Mutations in an antibody Fv against an archaeal LuxR-type helix-turn-helix protein

The Fv covers a mostly helical surface on an archaeal HTH luxR-type domain-containing protein. One part is a short loop flanked by aspartates, with a tyrosine nearby, and the other is a helix face where leucines lie among arginines and lysines. All structures here are computed, and every statement about binding comes from a prediction of the interface, not a measurement.

Target: MALTDRERQILRLHADGLSDYKIARKLKMETPNVTRSRNNALKKLRCAKADLEFANSLTIHGSRKQ

Starting Fv: VH: EVQLVESGGGLVQPGGSLKLSCAASGFTFSSHFMHWVRQASGKGLEWVGRIKTKRNNYATAYAASMRGRLTISRDDSKNTAFLQMNSLKSDDTAMYYCVIQIIIDGNQWGQGTLVTVSS VL: DIVMTQSPLSLSVTPGEPASISCRSSQSSLEEDASEYLEWYLQKPGQSPQPLIYLLSNRASGVPDRFSGSGSGTDFTLKIIRVEAEDAGTYYCMQTFEDPRTFGQGTRLEIK

Co-folded model of the target and the binder:
Amino acid sequence: MALTDRERQILRLHADGLSDYKIARKLKMETPNVTRSRNNALKKLRCAKADLEFANSLTIHGSRKQ
Amino acid sequence: EVQLVESGGGLVQPGGSLKLSCAASGFTFSSHFMHWVRQASGKGLEWVGRIKTKRNNYATAYAASMRGRLTISRDDSKNTAFLQMNSLKSDDTAMYYCVIQIIIDGNQWGQGTLVTVSS
Amino acid sequence: DIVMTQSPLSLSVTPGEPASISCRSSQSSLEEDASEYLEWYLQKPGQSPQPLIYLLSNRASGVPDRFSGSGSGTDFTLKIIRVEAEDAGTYYCMQTFEDPRTFGQGTRLEIK
């Protein structure tokens, strides 16, 4: 699953050092929803990294000559 | 892959100075805060200080135990952070680590460089 | 400064049994989300600390799912469902809510 625009917004503010509480105030959200969205975004990123590592581990066997 | 390699440790007399380096690769160094953490032999971990990024005016913070004796700096063009230590005391003897926070993996640590302060 | 206190300081566990390590902060959360800024590390002999858990409950890459972190307020817990020989070492908690960042004193885990 790709990151939503809200998830990207939350991660940028998190990277700038804002707490979930301060992010919630800035975005007019409830703090638990910011926390949940941040953790969901982190899970999406971890899964995407694992998929890329899987793809990179694959070896194409045989020739692909024309 | 993220790599942090500390260097510049060694034996120094009390009152002496050392400058430690942390060479970074595998990520966008200039966008990450850099922290220094130390560990005396057989002891726990102690945060020493950190430096923020250019957009944060390279703001620094230091542990009270080291205040006035440290300067943390960075050269983003060389992907390198530095820890200048002055007026070293025997209880500054420790392994010194650089540490960064990666958004999806938590804090990543280098292998450390040993500083020994002995008369 | 926020003081982090770990218990127990030493733990000996039979392989395959669970383990639980507690970490307590000297200050209750000033903001409810401050409890999210807790991390766990494992340091094996002769190695630098390795991240296990960040932002309270998120496992770092490569960390097996038998490790989990939880907590609220001032009380935090690292759990290992089934301890394996490779889990031996010293475990540290660290708060990342404010500078100076502070660590617990460590918990040595031995495998019987």
């Amino acid at each position: 699953m790709a990151l939503t625009d809200r998830e990207r917004q939350i991660l940028r503010l998190h990277a700038d050092g804002l707490s979930d509480y301060k992010i919630a105030r800035k975005l007019k959200m409830e703090t638990p929803n910011v926390t949940r969205s941040r953790n969901n975004a982190l899970k999406k990123l971890r899964c995407a990294k694992a998929d890329l590592e899987f793809a990179n581990s694959l070896t194409i066997h045989g020739s692909r000559k024309q | 892959e993220v790599q942090l390699v500390e260097s510049g440790g060694g034996l120094v007399q009390p009152g002496g100075s050392l400058k430690l380096s942390c060479a970074a690769s595998g990520f966008t160094f200039s966008s990450h805060f850099m922290h220094w953490v130390r560990q005396a032999s057989g002891k726990g971990l102690e945060w020493v200080g950190r430096i923020k990024t250019k957009r944060n005016n390279y703001a620094t913070a230091y542990a009270a135990s080291m205040r006035g004796r440290l300067t943390i700096s960075r050269d983003d063009s060389k992907n390198t952070a530095f820890l200048q230590m002055n007026s070293l005391k025997s209880d500054d003897t420790a392994m010194y680590y650089c540490v960064i926070q990666i958004i999806i993996d938590g804090n990543q640590w280098g292998q450390g460089t040993l500083v020994t302060v002995s008369s | 400064d926020i003081v982090m206190t770990q218990s127990p300081l030493s733990l000996s566990v039979t392989p395959g049994e669970p383990a639980s390590i507690s970490c307590r902060s000297s200050q209750s959360s000033l903001e409810e989300d401050a409890s999210e800024y807790l991390e766990w590390y494992l340091q094996k002999p002769g190695q630098s600390p390795q991240p296990l858990i960040y932002l309270l409950s998120n496992r770092a890459s490569g960390v097996p799912d038998r490790f989990s972190g939880s907590g609220s307020g001032t009380d935090f817990t690292l759990k290992i469902i089934r301890v394996e020989a490779e889990d031996a070492g010293t475990y540290y908690c660290m708060q990342t809510f404010e500078d100076p960042r502070t660590f617990g004193q460590g918990t040595r885990l031995e495998i019987k």

Binder residues and mutations are marked HC (heavy chain) or LC (light chain), and unmarked residues belong to the target. Numbering is sequential along each chain. Each design is compared with its parent, the best design up to that point.

1. The modeled complex suggests that LC E32→P/Y37→S, both in CDR-L1, tightens binding. LC E32 has no lasting partner, whereas the proline rests against Y21. The serine gives up the tyrosine's contacts with S19 and the D20 backbone. Nearby, LC E31 gains a salt bridge to K22 and LC D33 reaches T31 and P32, while LC E36 leaves T35, R38 and the like-charged D20. Proline may settle the loop against Y21, though neither mutation is tested alone. Both carry forward.

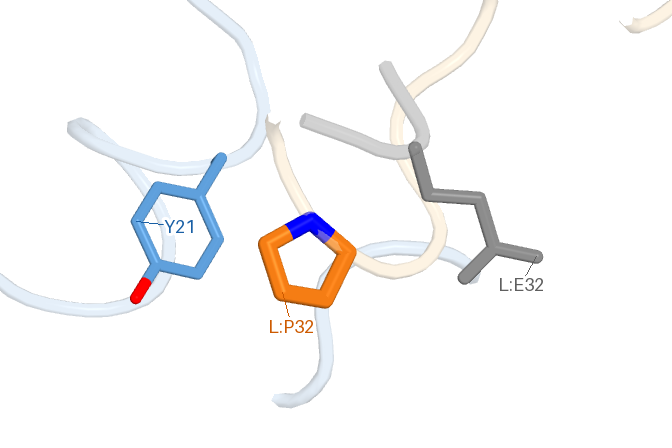
LC E32→P is shown beside target Y21, with the old side chain gray, the new one orange and the target residue blue. These views use one predicted model apiece and draw its polar contacts as dashes; the text goes by what most predictions agree on, which may be fewer bonds.

2. Per the model, LC S35→L/Y54→F probably does not alter affinity. In CDR-L1, LC S35 only grazes D20, T35 and R38, and leucine finds no regular partner. Framework residue LC Y54 leans on L42, which phenylalanine only brushes. LC E36 gains a hydrogen bond to the D20 backbone but brings two negative charges together, so these small changes may cancel. The parent stays.

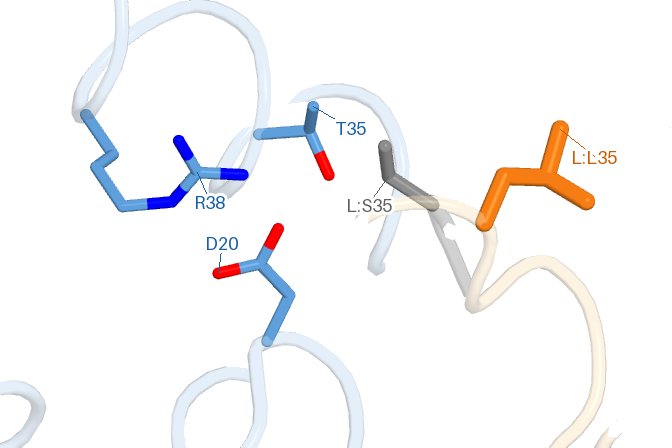
LC S35→L is shown with target D20, T35 and R38.

3. When HC R55→K/I103→Q and LC L55→I/N58→R are introduced, predicted binding is greatly weakened. The model cannot place this Fv reliably, so only the old contacts are known: HC R55 with D16, HC I103 with L11 and H14, LC L55 with H14 and R38, and LC N58 with N39. A polar glutamine in a nonpolar contact and an arginine facing a basic helix are both plausible liabilities. None of the four is kept.

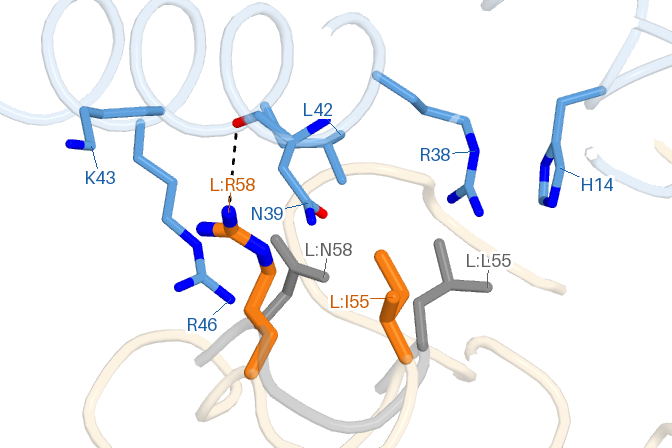
LC N58→R/L55→I is shown with target H14, R38, N39, L42, K43 and R46.

4. With HC R55→K and LC S61→G applied, binding is expected to be maintained. In CDR-H2, lysine reproduces arginine's packing and salt bridge with D16, suggesting that either long, positive side chain serves. Glycine in CDR-L2 loses the serine's hydrogen bond to K49 at no apparent net cost. The parent is unchanged.

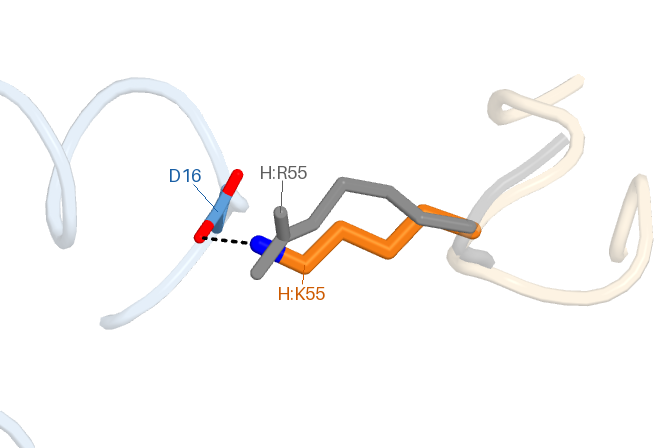
HC R55→K is shown with target D16.

5. The modeled complex suggests that HC D105→Q with LC Y54→M leaves binding about the same. The CDR-H3 salt bridge to K49 dwindles to a glancing contact, and HC I103 slips off H14. Methionine loses the tyrosine's contact with L42, but LC N58 now meets that leucine, perhaps compensating. The K49 salt bridge appears dispensable in this setting. Neither mutation is adopted.

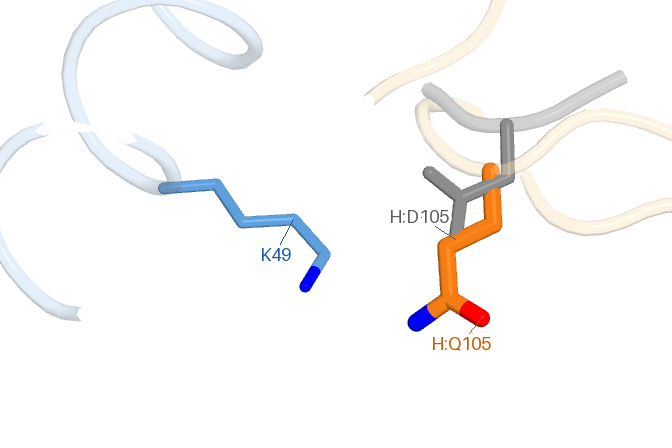
HC D105→Q is shown with target K49.

6. Per the model, HC R55→K with LC E31→Q/P32→Y/A34→L probably lowers affinity sharply. No trustworthy complex emerges. In the parent, LC E31 hydrogen-bonds to S19 and pairs with K22, it and LC P32 lie against Y21, and LC A34 skims Y21 and T31. Since the lysine is tolerated in design 4, suspicion falls on CDR-L1, which loses a charge and takes on two bulkier side chains. The parent stays.

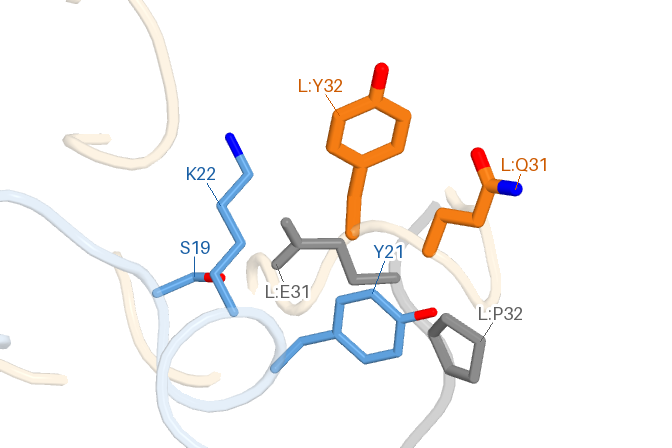
LC E31→Q/P32→Y is shown with target S19, Y21 and K22.

7. When LC E36→R/N58→F is introduced, predicted binding improves. In CDR-L2, phenylalanine trades asparagine's hydrogen bond to N39 for broad contact with N39, L42, K43 and R46. An aromatic ring suits a leucine surrounded by the long carbon stems of basic residues. It is the likelier contributor, since neither residue at LC 36 holds the target, although a charge effect remains possible. HC K52 and HC N56 also gain hydrogen bonds to D16. This design becomes the parent.

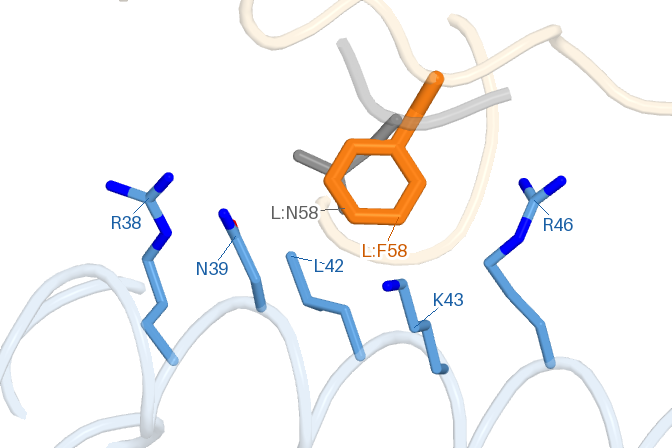
LC N58→F is shown with target R38, N39, L42, K43 and R46.

8. With HC R55→L and LC F58→L applied, binding is expected to be much reduced. Leucine at HC 55 loses contact with R12 and the salt bridge to D16, and the hydrogen bonds from HC K52 and HC N56 go too. Leucine at LC 58 still meets N39 and L42 but falls short of K43 and R46. Two patches erode together, so their shares of the loss are unknown. Both mutations are dropped.

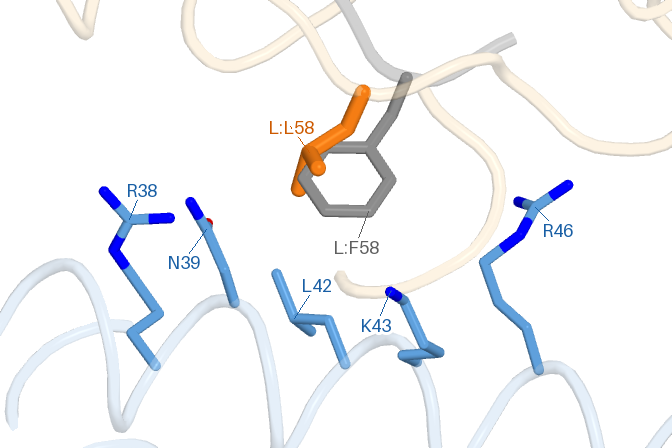
LC F58→L is shown with target R38, N39, L42, K43 and R46.

9. The modeled complex suggests that HC F33→L/N56→F/I103→A with LC S61→V loosens binding severely. HC F33 in CDR-H1 covers D16 and G17, and HC I103 in CDR-H3 covers H14 and A15, but their smaller replacements only skim the surface. HC F56 touches D16 without the asparagine's hydrogen bond, and the bond from HC K52 also disappears. New contacts to R46, from LC V61 and the HC I104 backbone, apparently cannot offset this. The parent is retained.

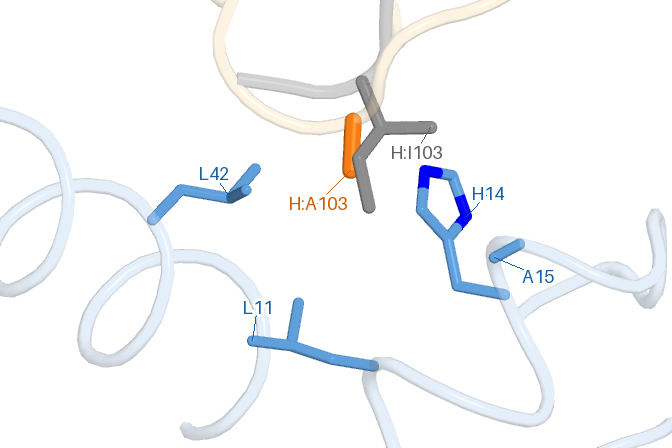
HC I103→A is shown with target L11, H14, A15 and L42.

10. Per the model, HC I102→R with LC S35→P/S37→Y/F97→H probably boosts affinity. The tyrosine removed in design 1 returns, lying against S19 and hydrogen-bonding to the D20 backbone, contacts the serine lacks. The other three positions have no persistent partner before or after. LC D33 also gains a bond to the D20 backbone, LC P32 reaches T31 and HC D105 settles against K49, while LC F58 leaves K43. Tyrosine offers the most direct explanation, but the others may help shape the loops. All four carry forward.

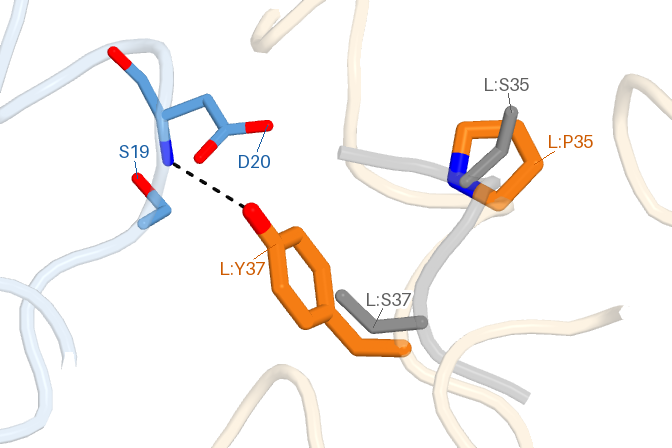
LC S37→Y/S35→P is shown with target S19 and D20.

11. When HC R55→S/Q101→D is introduced, predicted binding falls steeply. Serine is short and uncharged, and the salt bridge to D16 vanishes. HC N56 also loses its packing with D16, and HC I103 its contact with H14. The missing bridge is a likely cause, though HC 101, which engages the target in neither form, could act through the shape of CDR-H3. The parent stays.

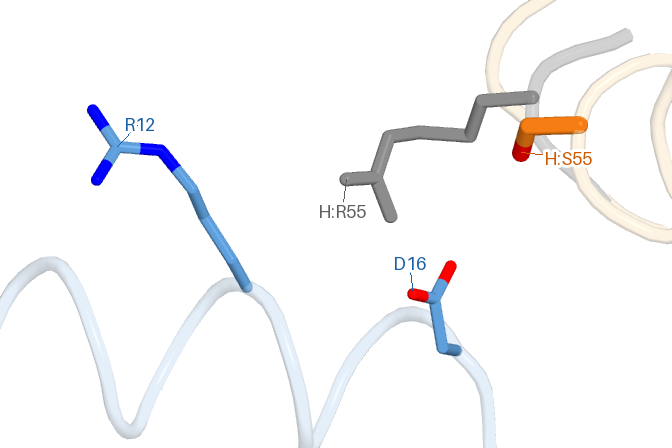
HC R55→S is shown with target R12 and D16.

12. With HC R55→Y/N56→R and LC Y37→I/S61→P applied, binding is expected to be far weaker. HC Y55 does not engage D16, but HC R56 takes over the salt bridge in place of the asparagine's hydrogen bond. LC I37 loses S19 and the D20 backbone, merely brushing H14 and R38, and the proline gives up a faint contact with K49. HC I103 again leaves H14. A relocated salt bridge seems insufficient amid these losses, and nothing is kept.

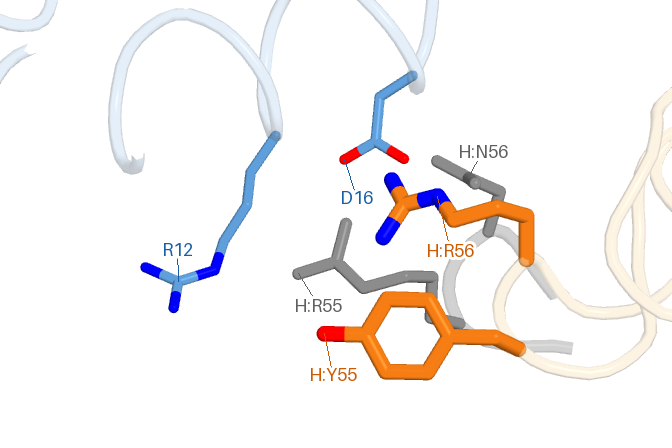
HC N56→R/R55→Y is shown with target R12 and D16.

13. The modeled complex suggests that HC R55→H/I104→T loosens binding. Histidine replaces the D16 salt bridge with a hydrogen bond. In CDR-H3, isoleucine spans L45 and R46, whereas the smaller, more polar threonine meets only L45. Packing between HC N56 and D16 is lost, as is a hydrogen bond from LC Y54 to R46. Partial contact at both mutated sites may explain why the drop is milder than in designs 11 and 12. The parent is retained.

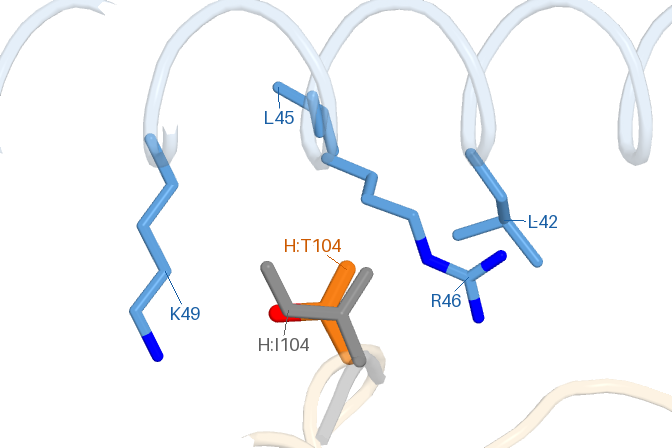
HC I104→T is shown with target L42, L45, R46 and K49.

14. Per the model, LC D33→H/Y37→R/Y54→W/L55→Y probably lowers affinity greatly. LC D33 hydrogen-bonds to the backbone of D20 and Y21, while histidine hardly reaches D20. Contacts from LC E31 to K22 and from LC P32 to Y21 also break. Arginine leaves the tyrosine's site to bond with H14 and the L18 backbone, tryptophan lies against R46 instead of hydrogen-bonding to it, and LC Y55 adds L42 and a bond to R38. These new contacts seem not to repay the loosened CDR-L1 grip. The parent stays.

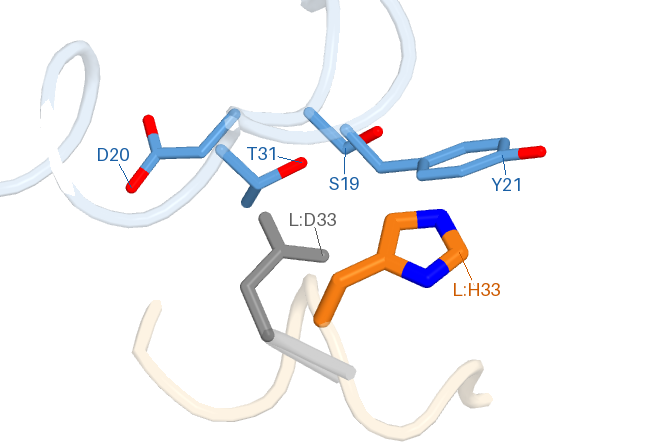
LC D33→H is shown with target S19, D20, Y21 and T31.

15. When HC R55→M/I104→V and LC E31→R/L55→I are introduced, predicted binding is severely weakened. The Fv has no dependable placement, so any explanation rests on the parent's contacts. Methionine cannot form the D16 salt bridge, and arginine at LC 31 would face K22 with a like charge. Valine shortens the side chain against L45 and R46, and isoleucine reshapes the one against H14 and R38. None is adopted.

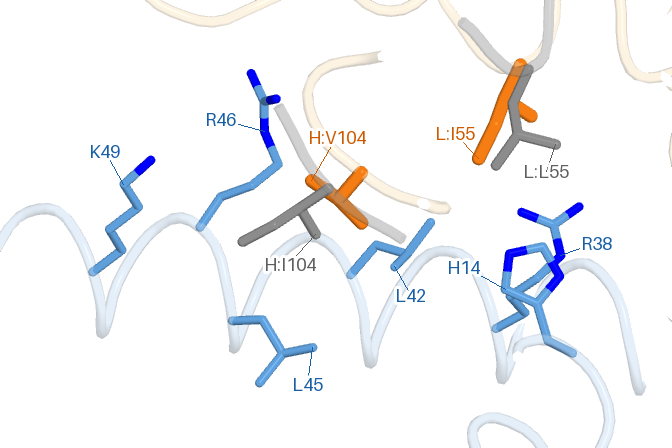
HC I104→V and LC L55→I are laid onto the parent's pose, with target H14, R38, L42, L45, R46 and K49.

Design 10 is the best overall and is predicted to bind far better than the starting Fv. It carries HC I102→R and LC E32→P/S35→P/E36→R/N58→F/F97→H, with LC Y37 restored, and its interface is modeled with confidence.

Final Fv: VH: EVQLVESGGGLVQPGGSLKLSCAASGFTFSSHFMHWVRQASGKGLEWVGRIKTKRNNYATAYAASMRGRLTISRDDSKNTAFLQMNSLKSDDTAMYYCVIQRIIDGNQWGQGTLVTVSS VL: DIVMTQSPLSLSVTPGEPASISCRSSQSSLEPDAPRYLEWYLQKPGQSPQPLIYLLSFRASGVPDRFSGSGSGTDFTLKIIRVEAEDAGTYYCMQTHEDPRTFGQGTRLEIK

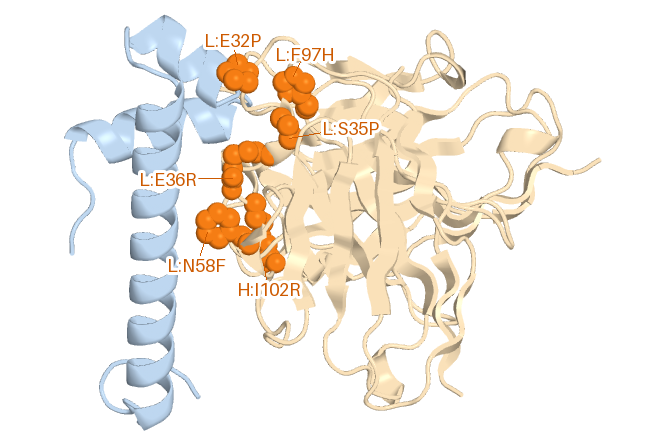
The final complex is shown with the target pale blue, the binder pale orange and the side chains that differ from the start as orange spheres.

The predictions favor a binder that holds three patches, although mutations always come in groups and each residue's role is therefore inferred. At D16, they favor a long, positive side chain at HC 55, either arginine or lysine, supported by hydrogen bonds from HC K52 and HC N56 and by the ring of HC F33.

From S19 to K22, they favor a closely fitted CDR-L1: glutamate at LC 31 for K22, proline at LC 32 against Y21, and aspartate at LC 33 bonding to the target backbone despite the nearby charge of D20. Tyrosine at LC 37 adds another backbone bond, though design 1 improves without it.

Across H14 and the helix from R38 to K49, they favor sizeable nonpolar side chains: isoleucines at HC 103 and HC 104, leucine at LC 55 and phenylalanine at LC 58. The polar contacts to K49 look more negotiable.

The changes to avoid are those seen only in designs with weaker predicted binding, chiefly a neutral residue at HC 55, loss of the acids at LC 31 or LC 33, and smaller or more polar replacements for HC I103 and HC I104.